How does a small protein grip a surface that is greasy in one place, charged in another and rich in amides in a third? The toxin MazF from Lentilactobacillus hilgardii poses that problem: a largely helical site where leucine and phenylalanine lie among arginines, lysines and glutamines. Any polar group a binder buries here gives up water and needs a partner in return.

The target sequence: MNKDDIGLAFIEFDHHSGGKKRPVLILGETSDYYDAFSITSQFQTKSAQIQTVYFKIRQWQLSGLKKPSWVDTGHHLQIKKSTRIQVIGQLQIDDIARLILFLNSRNKR

The starting design, a 79-residue minibinder that meets it with two helices: SAEEEIKDLKEERKDFSELAAEAMKMLRELHRKGLISDKEFKRLMKYFREDVKEFNENAKKAIKELEKEMKKEKKEKKQ

This is the structural model for those sequences.
Amino acid sequence: MNKDDIGLAFIEFDHHSGGKKRPVLILGETSDYYDAFSITSQFQTKSAQIQTVYFKIRQWQLSGLKKPSWVDTGHHLQIKKSTRIQVIGQLQIDDIARLILFLNSRNKR
Amino acid sequence: SAEEEIKDLKEERKDFSELAAEAMKMLRELHRKGLISDKEFKRLMKYFREDVKEFNENAKKAIKELEKEMKKEKKEKKQ
Repeated sequence: MNKDDIGLAFIEFDHHSGGKKRPVLILGETSDYYDAFSITSQFQTKSAQIQTVYFKIRQWQLSGLKKPSWVDTGHHLQIKKSTRIQVIGQLQIDDIARLILFLNSRNKR
Repeated sequence: SAEEEIKDLKEERKDFSELAAEAMKMLRELHRKGLISDKEFKRLMKYFREDVKEFNENAKKAIKELEKEMKKEKKEKKQ
């Protein structure tokens, strides 16, 4: 599991009715967990304020995603390394450069 | 508060545009030095330009929604 990998992480619902695989972007790791952002295809249904923190993945097909997708930079996850993660691809170099720019514009403190 | 969010969005819009201009300047230097191909250069330059346009459009839309909410709240409080 490497930085900029895109994986399907098994995440249980609040009521523990079962789990769903959700796409995530791996940002880094410690000995105990992976840091990640959630990835979603649900952009158009979100408020304009929420849309401002969604980063558009332009080369989503090359990255292993099946639909146009956004990185939700407002939803940071800490995923235990015991969690099953199926790597499906990697964020492409162009999108990595674009994401760094996007994050830097928001992190001016 | 909505006023603080509007201020933050305006600052982020300015910061993003400035960072994008610096990144495109760096990309031109890498291209001039032969460190990236013509194809890679043209593609990423196009992406950065579109990112700036889309970021500005999204921020403007969010600001308009916040301004609308502020006007509605002020009207309701005066009733």

Every structure and binding effect here is computed, and none is measured. Mutations are always in the binder, and each mutant is compared with the parent, the best design so far.

Binder F16, in helix 1, rests on target L101, F102 and S105. In helix 2, L44 lies against target D94 and R98, and F55 against target F102. Is F16E+L44V+F55H a good idea or a bad idea for binding?

Prediction: a bad idea; binding drops sharply. No reliable bound structure emerges. Putting a charge against a greasy patch is probably costly, but three nonpolar contacts change together, so no single mutation takes the blame.

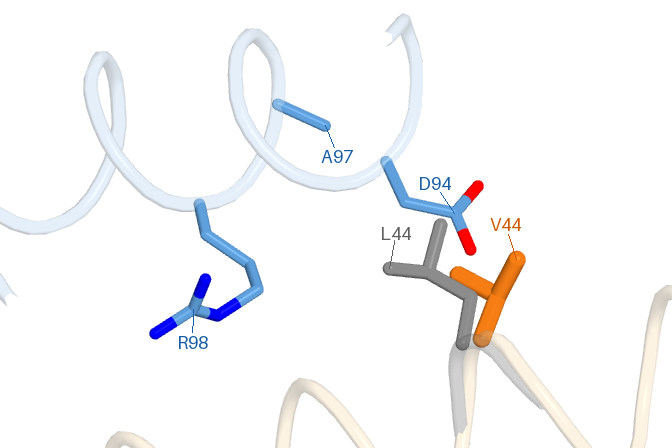
L44V, overlaid on the parent's pose near target D94, A97 and R98, with the old side chain gray, the new one orange and target residues blue. Here and below, any dashes link polar atoms that lie close in one sampled model; the discussion ignores those that don't recur across predictions.

Take binder F16 alone, on target L101, F102 and S105. Does F16Q favour or disfavour binding?

Prediction: it strongly disfavours binding. The mutant cannot be placed with confidence. Glutamine is neutral, so the trouble here needs no charge; losing the broad nonpolar ring appears to be enough.

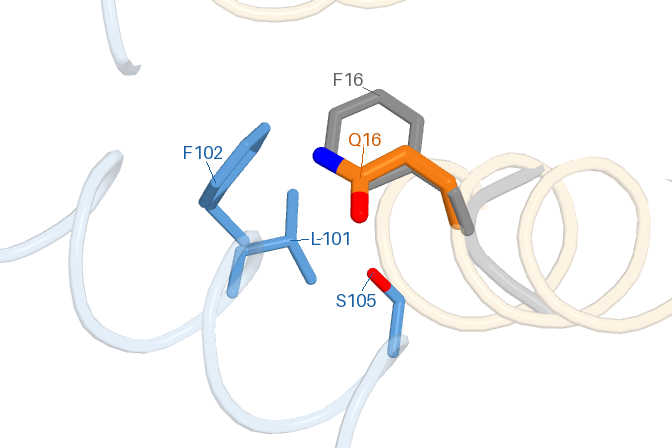
F16Q, overlaid on the parent's pose, with target L101, F102 and S105.

Near that same F16, binder A20 grazes target L101, while F48 in helix 2 presses on target R98 and L101. What does F16L+A20R+F48Y do to binding?

Prediction: it weakens binding greatly. The binding geometry becomes uncertain. A smaller side chain, a bulky cation and a new hydroxyl all arrive around target L101, and any of them could spoil the fit.

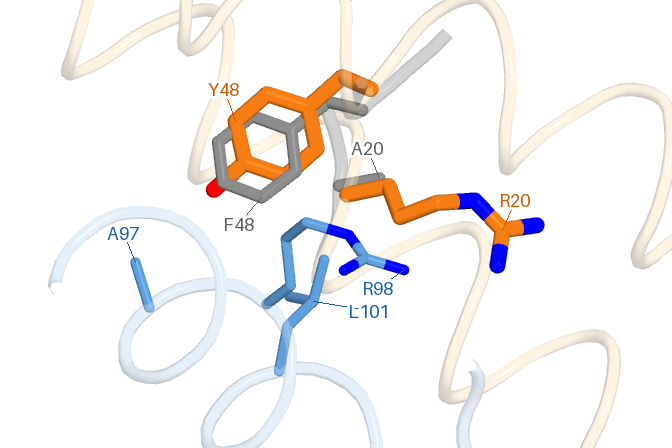
F48Y and A20R, overlaid on the parent's pose, with target A97, R98 and L101.

Farther along helix 2, binder E65 leans on target A48. Would one anticipate E65I to bind less well than the parent?

Prediction: yes, much weaker binding is anticipated. There is no trustworthy pose. Isoleucine might seem a natural neighbour for alanine, and the old contact does not explain the loss. Perhaps this spot needs a flexible, polar side chain.

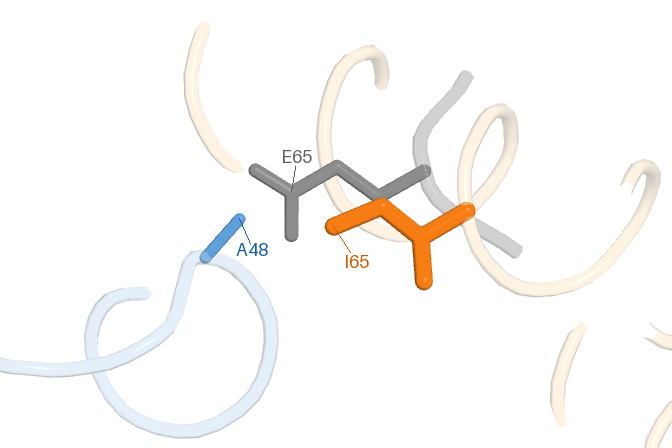
E65I beside target A48.

Binder Y47, in helix 2, spreads across target R58, Q59, D94 and R98. Which binds more tightly, Y47R or the parent?

Prediction: the parent, by a wide margin. The mutant finds no convincing placement. Arginine could pair with target D94, but it probably meets repulsion from the flanking target arginines, against which a flat, neutral ring can lie comfortably.

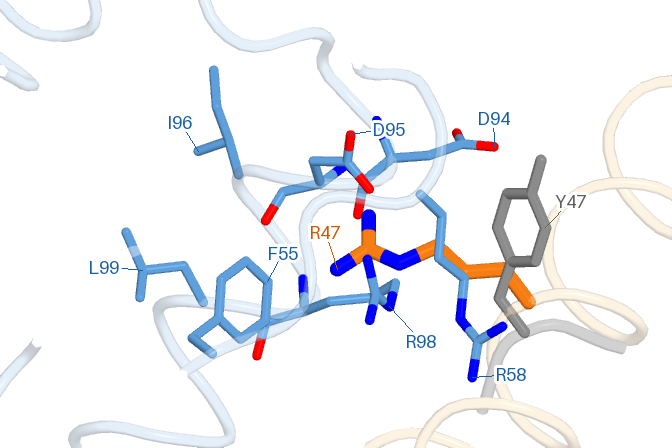
Y47R, overlaid on the parent's pose, with target residues including R58, D94 and R98.

Binder L44 touches target D94 and R98, both charged. Would L44N help or hurt the interaction?

Prediction: it hurts badly. The complex is no longer modelled reliably. Charged residues have carbon stems, and leucine plausibly packs against those in a way that a short amide cannot.

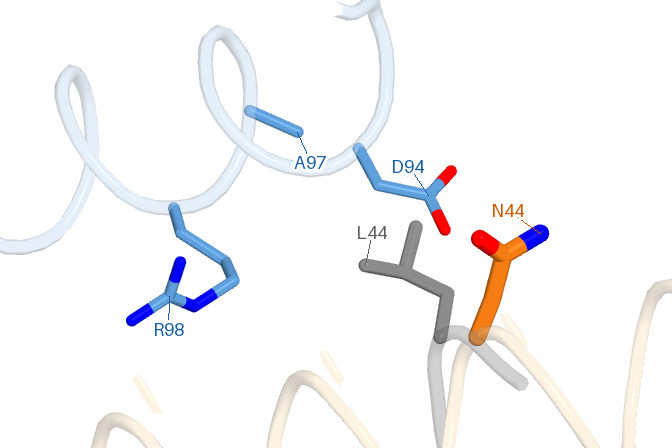
L44N, overlaid on the parent's pose, with target D94, A97 and R98.

Binder A20 skims target L101, F48 contacts target R98 and L101, and A62, in helix 2, sits against target A48 and Q49. Is A20V+F48Y+A62E a good idea or a bad one?

Prediction: a bad one; binding falls steeply. No dependable arrangement appears. Glutamate may crowd a space that suits alanine. F48Y has now featured in two poor mutants, but never alone, so its own cost is unknown.

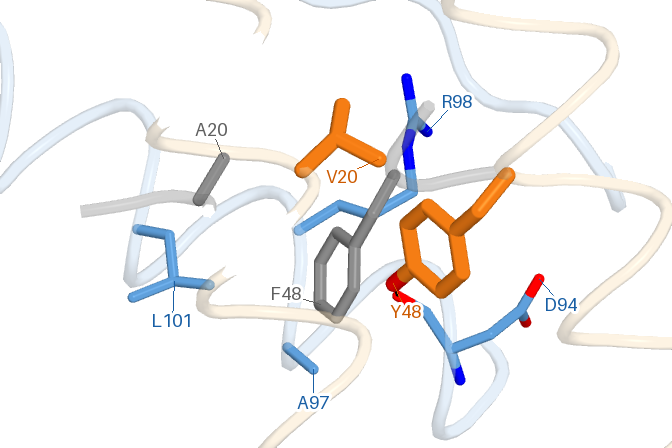
F48Y and A20V with target D94, A97, R98 and L101.

Binder L66, in helix 2, covers target Q49. Does L66K favour or disfavour binding?

Prediction: it disfavours binding heavily. The pose is unresolved. Although lysine could donate a hydrogen bond to glutamine, leucine's compact nonpolar surface seems to be worth more here.

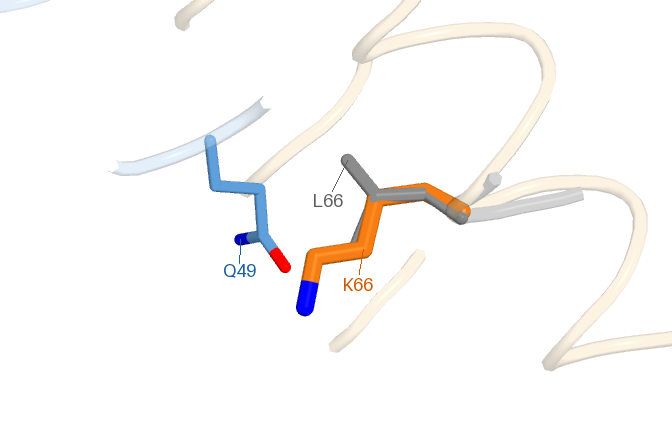
L66K, overlaid on the parent's pose, beside target Q49.

Return to binder F16, seated on target L101, F102 and S105. What does F16Y, which adds only a hydroxyl, do to binding?

Prediction: it weakens binding severely. The mutant has no well-defined bound position. Keeping an aromatic ring is not enough; the hydroxyl may lack either room or a partner on this mostly nonpolar patch.

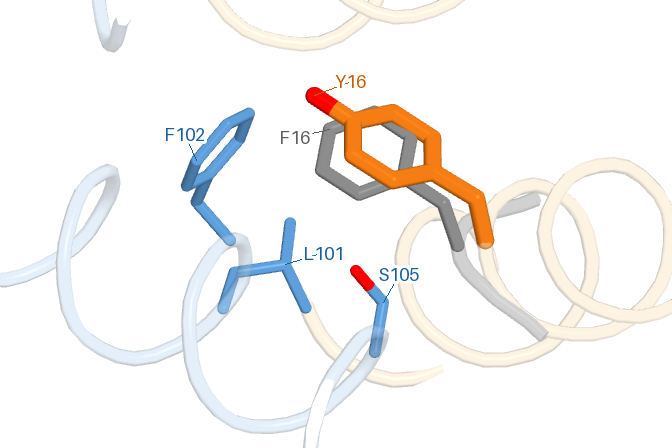
F16Y, overlaid on the parent's pose, with target L101, F102 and S105.

Binder K61, in helix 2, rests against target A48. Would one anticipate K61R to bind less well than the parent?

Prediction: no, much better binding is anticipated, and this mutant becomes the parent. R61 hydrogen-bonds to target Q51. Elsewhere, binder E69 gains a hydrogen bond to target Q49, and binder A23 picks up target L101 as L19 lets go of it. The charge is unchanged, so the gain likely reflects arginine's reach and its broad array of donors, helped by a small resettling of the interface.

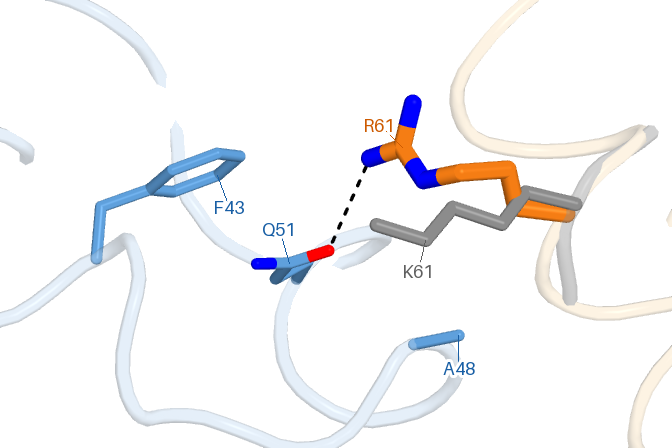
K61R with target F43, A48 and Q51.

Binder R43, in helix 2, forms a salt bridge with target D94. Which binds more tightly, R43K or the new parent?

Prediction: the parent does. Lysine keeps the salt bridge, but binder L44 loses contact with target R98, and binder Y47 with target Q59. Arginine's flat head may hold this stretch of helix in a position that serves its neighbours better.

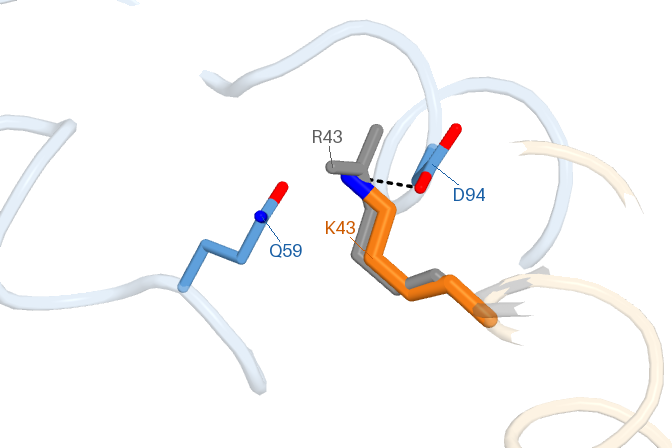
R43K with target Q59 and D94.

Binder D51, in helix 2, makes salt bridges to target R58 and R98. Would D51Q help or hurt?

Prediction: it hurts a great deal. No credible complex results. A neutral amide cannot balance the arginines' charge, and the longer side chain may also fit poorly between them.

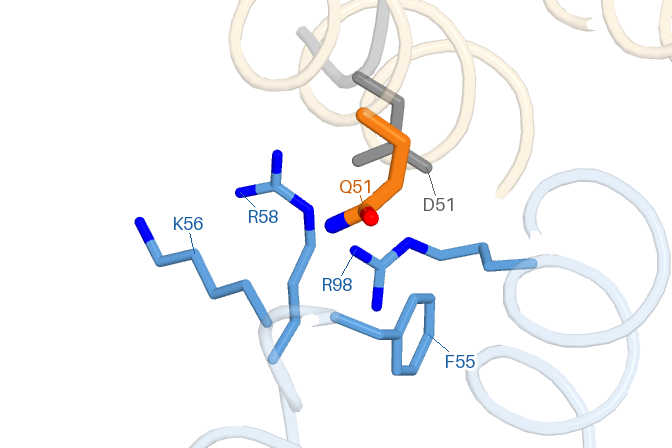
D51Q, overlaid on the parent's pose, with target F55, K56, R58 and R98.

In helix 1, binder L19 lies on target N104 and S105, and A23 on target L101; binder L44 meets target D94 and R98. Is enlarging all three, as L19F+A23L+L44Y, a good idea or a bad idea?

Prediction: a bad idea; affinity drops a long way. Locally, things look promising: F19 reaches target L101 and N104, L23 stays on L101, and Y44 hydrogen-bonds to target D94, though it leaves R98. Binder A20 and F48 also gain contacts, with target L101 and A97 respectively. But binder L9, E12 and Y47 come away from target T52, R106 and Q59. The added bulk may tilt the binder, trading established contacts for new ones.

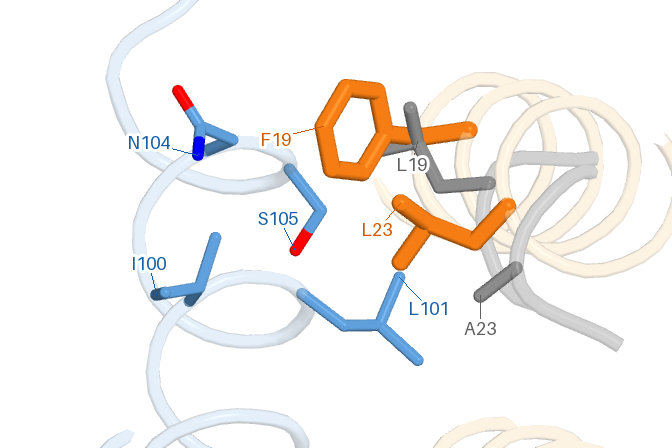
L19F and A23L with target I100, L101, N104 and S105.

Binder D15, in helix 1, touches target S105 and forms a salt bridge with target K108. Binder A20 only brushes target L101, and N58, in helix 2, just reaches target F43, Q51 and T52. Does D15G+A20M+N58D favour or disfavour binding?

Prediction: it disfavours binding markedly. Where the mutant would sit is unclear. Glycine can loosen a helix, methionine may crowd the interface, and aspartate brings charge near a phenyl ring; these effects cannot be separated.

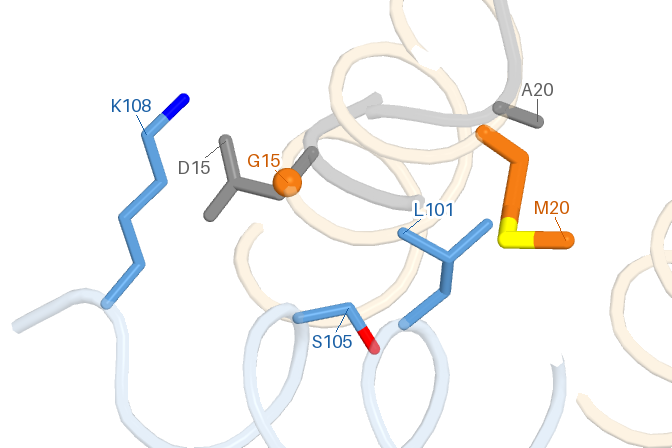
D15G and A20M, overlaid on the parent's pose, with target L101, S105 and K108.

Start again from binder D15, on target S105 and K108, and N58, at the fringe of target F43, Q51 and T52. Binder E67, in helix 2, has no lasting target contact. What does D15N+N58I+E67R do to binding?

Prediction: it strengthens binding, and this mutant becomes the parent. N15 gives up the salt bridge but hydrogen-bonds to the backbone of target S105. I58 settles against target F43, Q51 and T52, while R67 stays clear of the target. Binder F55 gains target T52, and binder E65 hydrogen-bonds to the backbone and side chain of target Q49. Isoleucine plausibly fills an underused hollow, though the credit belongs to the three mutations together.

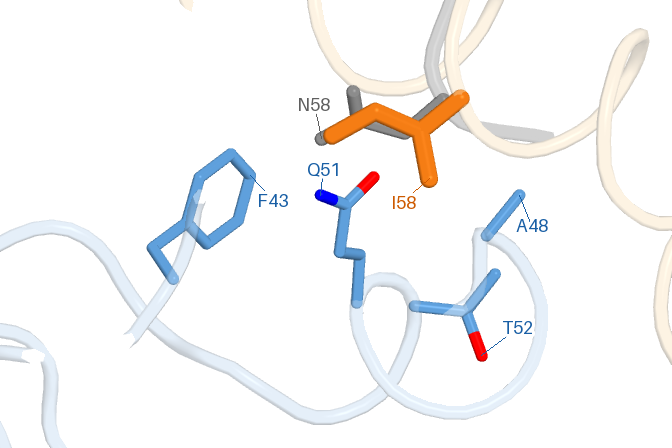
N58I with target F43, A48, Q51 and T52.

Binder F16 still sits on target L101, F102 and S105, and L19 on target N104 and S105; binder F55 now lies against target T52 and R106. Would one anticipate F16Y+L19F+F55Y to bind less well than this parent?

Prediction: yes, far weaker binding is anticipated. Y16 keeps the same neighbours, F19 adds target K108, Y55 exchanges target R106 for F102, and binder Y47 loses target Q59. These modest shifts hardly explain so large a drop. The hydroxyls may be buried without partners, which would agree with the earlier result for F16Y alone.

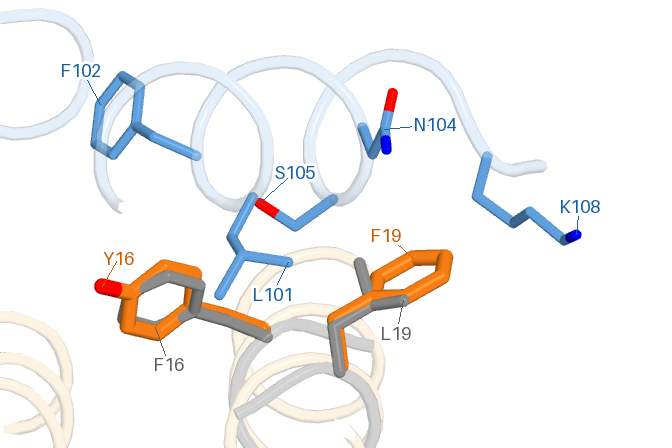
F16Y and L19F with target L101, F102, N104, S105 and K108.

Binder L9, in helix 1, touches target T52. In helix 2, D51 pairs with target R58 and R98, and E54 with target K56 and R58. Which binds more tightly, L9R+D51E+E54R or the parent?

Prediction: the parent, by far. The mutant yields no secure pose. Reversing a charge beside target K56 and R58 is a likely cause, but losing the leucine or lengthening D51 could also contribute.

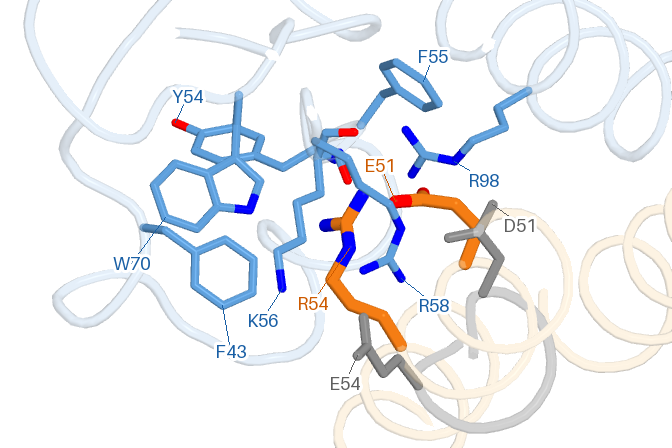
D51E and E54R, overlaid on the parent's pose, with target residues including K56, R58 and R98.

The best design carries D15N+N58I+K61R+E67R. It has a confidently modelled interface and is predicted to bind far better than the start.

Its sequence: SAEEEIKDLKEERKNFSELAAEAMKMLRELHRKGLISDKEFKRLMKYFREDVKEFNEIAKRAIKELRKEMKKEKKEKKQ

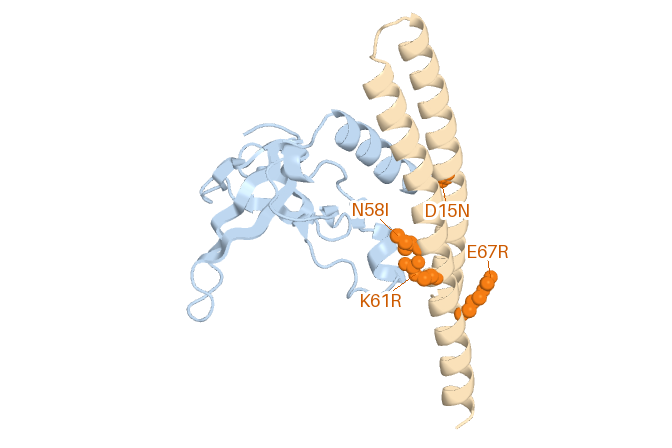
The final complex, target pale blue and binder pale orange, with side chains that differ from the start as orange spheres.

So what does this target want? The predictions favour a closely fitted nonpolar centre: phenylalanine at binder position 16 on target L101 and F102, with binder L44, Y47 and F48 around the stem of target R98. They favour acids at binder positions 51 and 54, joined by E50, facing target K56, R58 and R98, and arginine at binder position 43 opposite target D94.

Around target A48 to T52, they favour arginine at binder position 61 to reach target Q51, leucine at 66, and glutamate at 65, which along with E69 hydrogen-bonds to target Q49. Binder I58 and N15 are supported only as part of a combined change.

They disfavour polar groups at binder position 16, even a hydroxyl, along with neutralising D51, putting arginine at 47, or enlarging several side chains near the centre at once.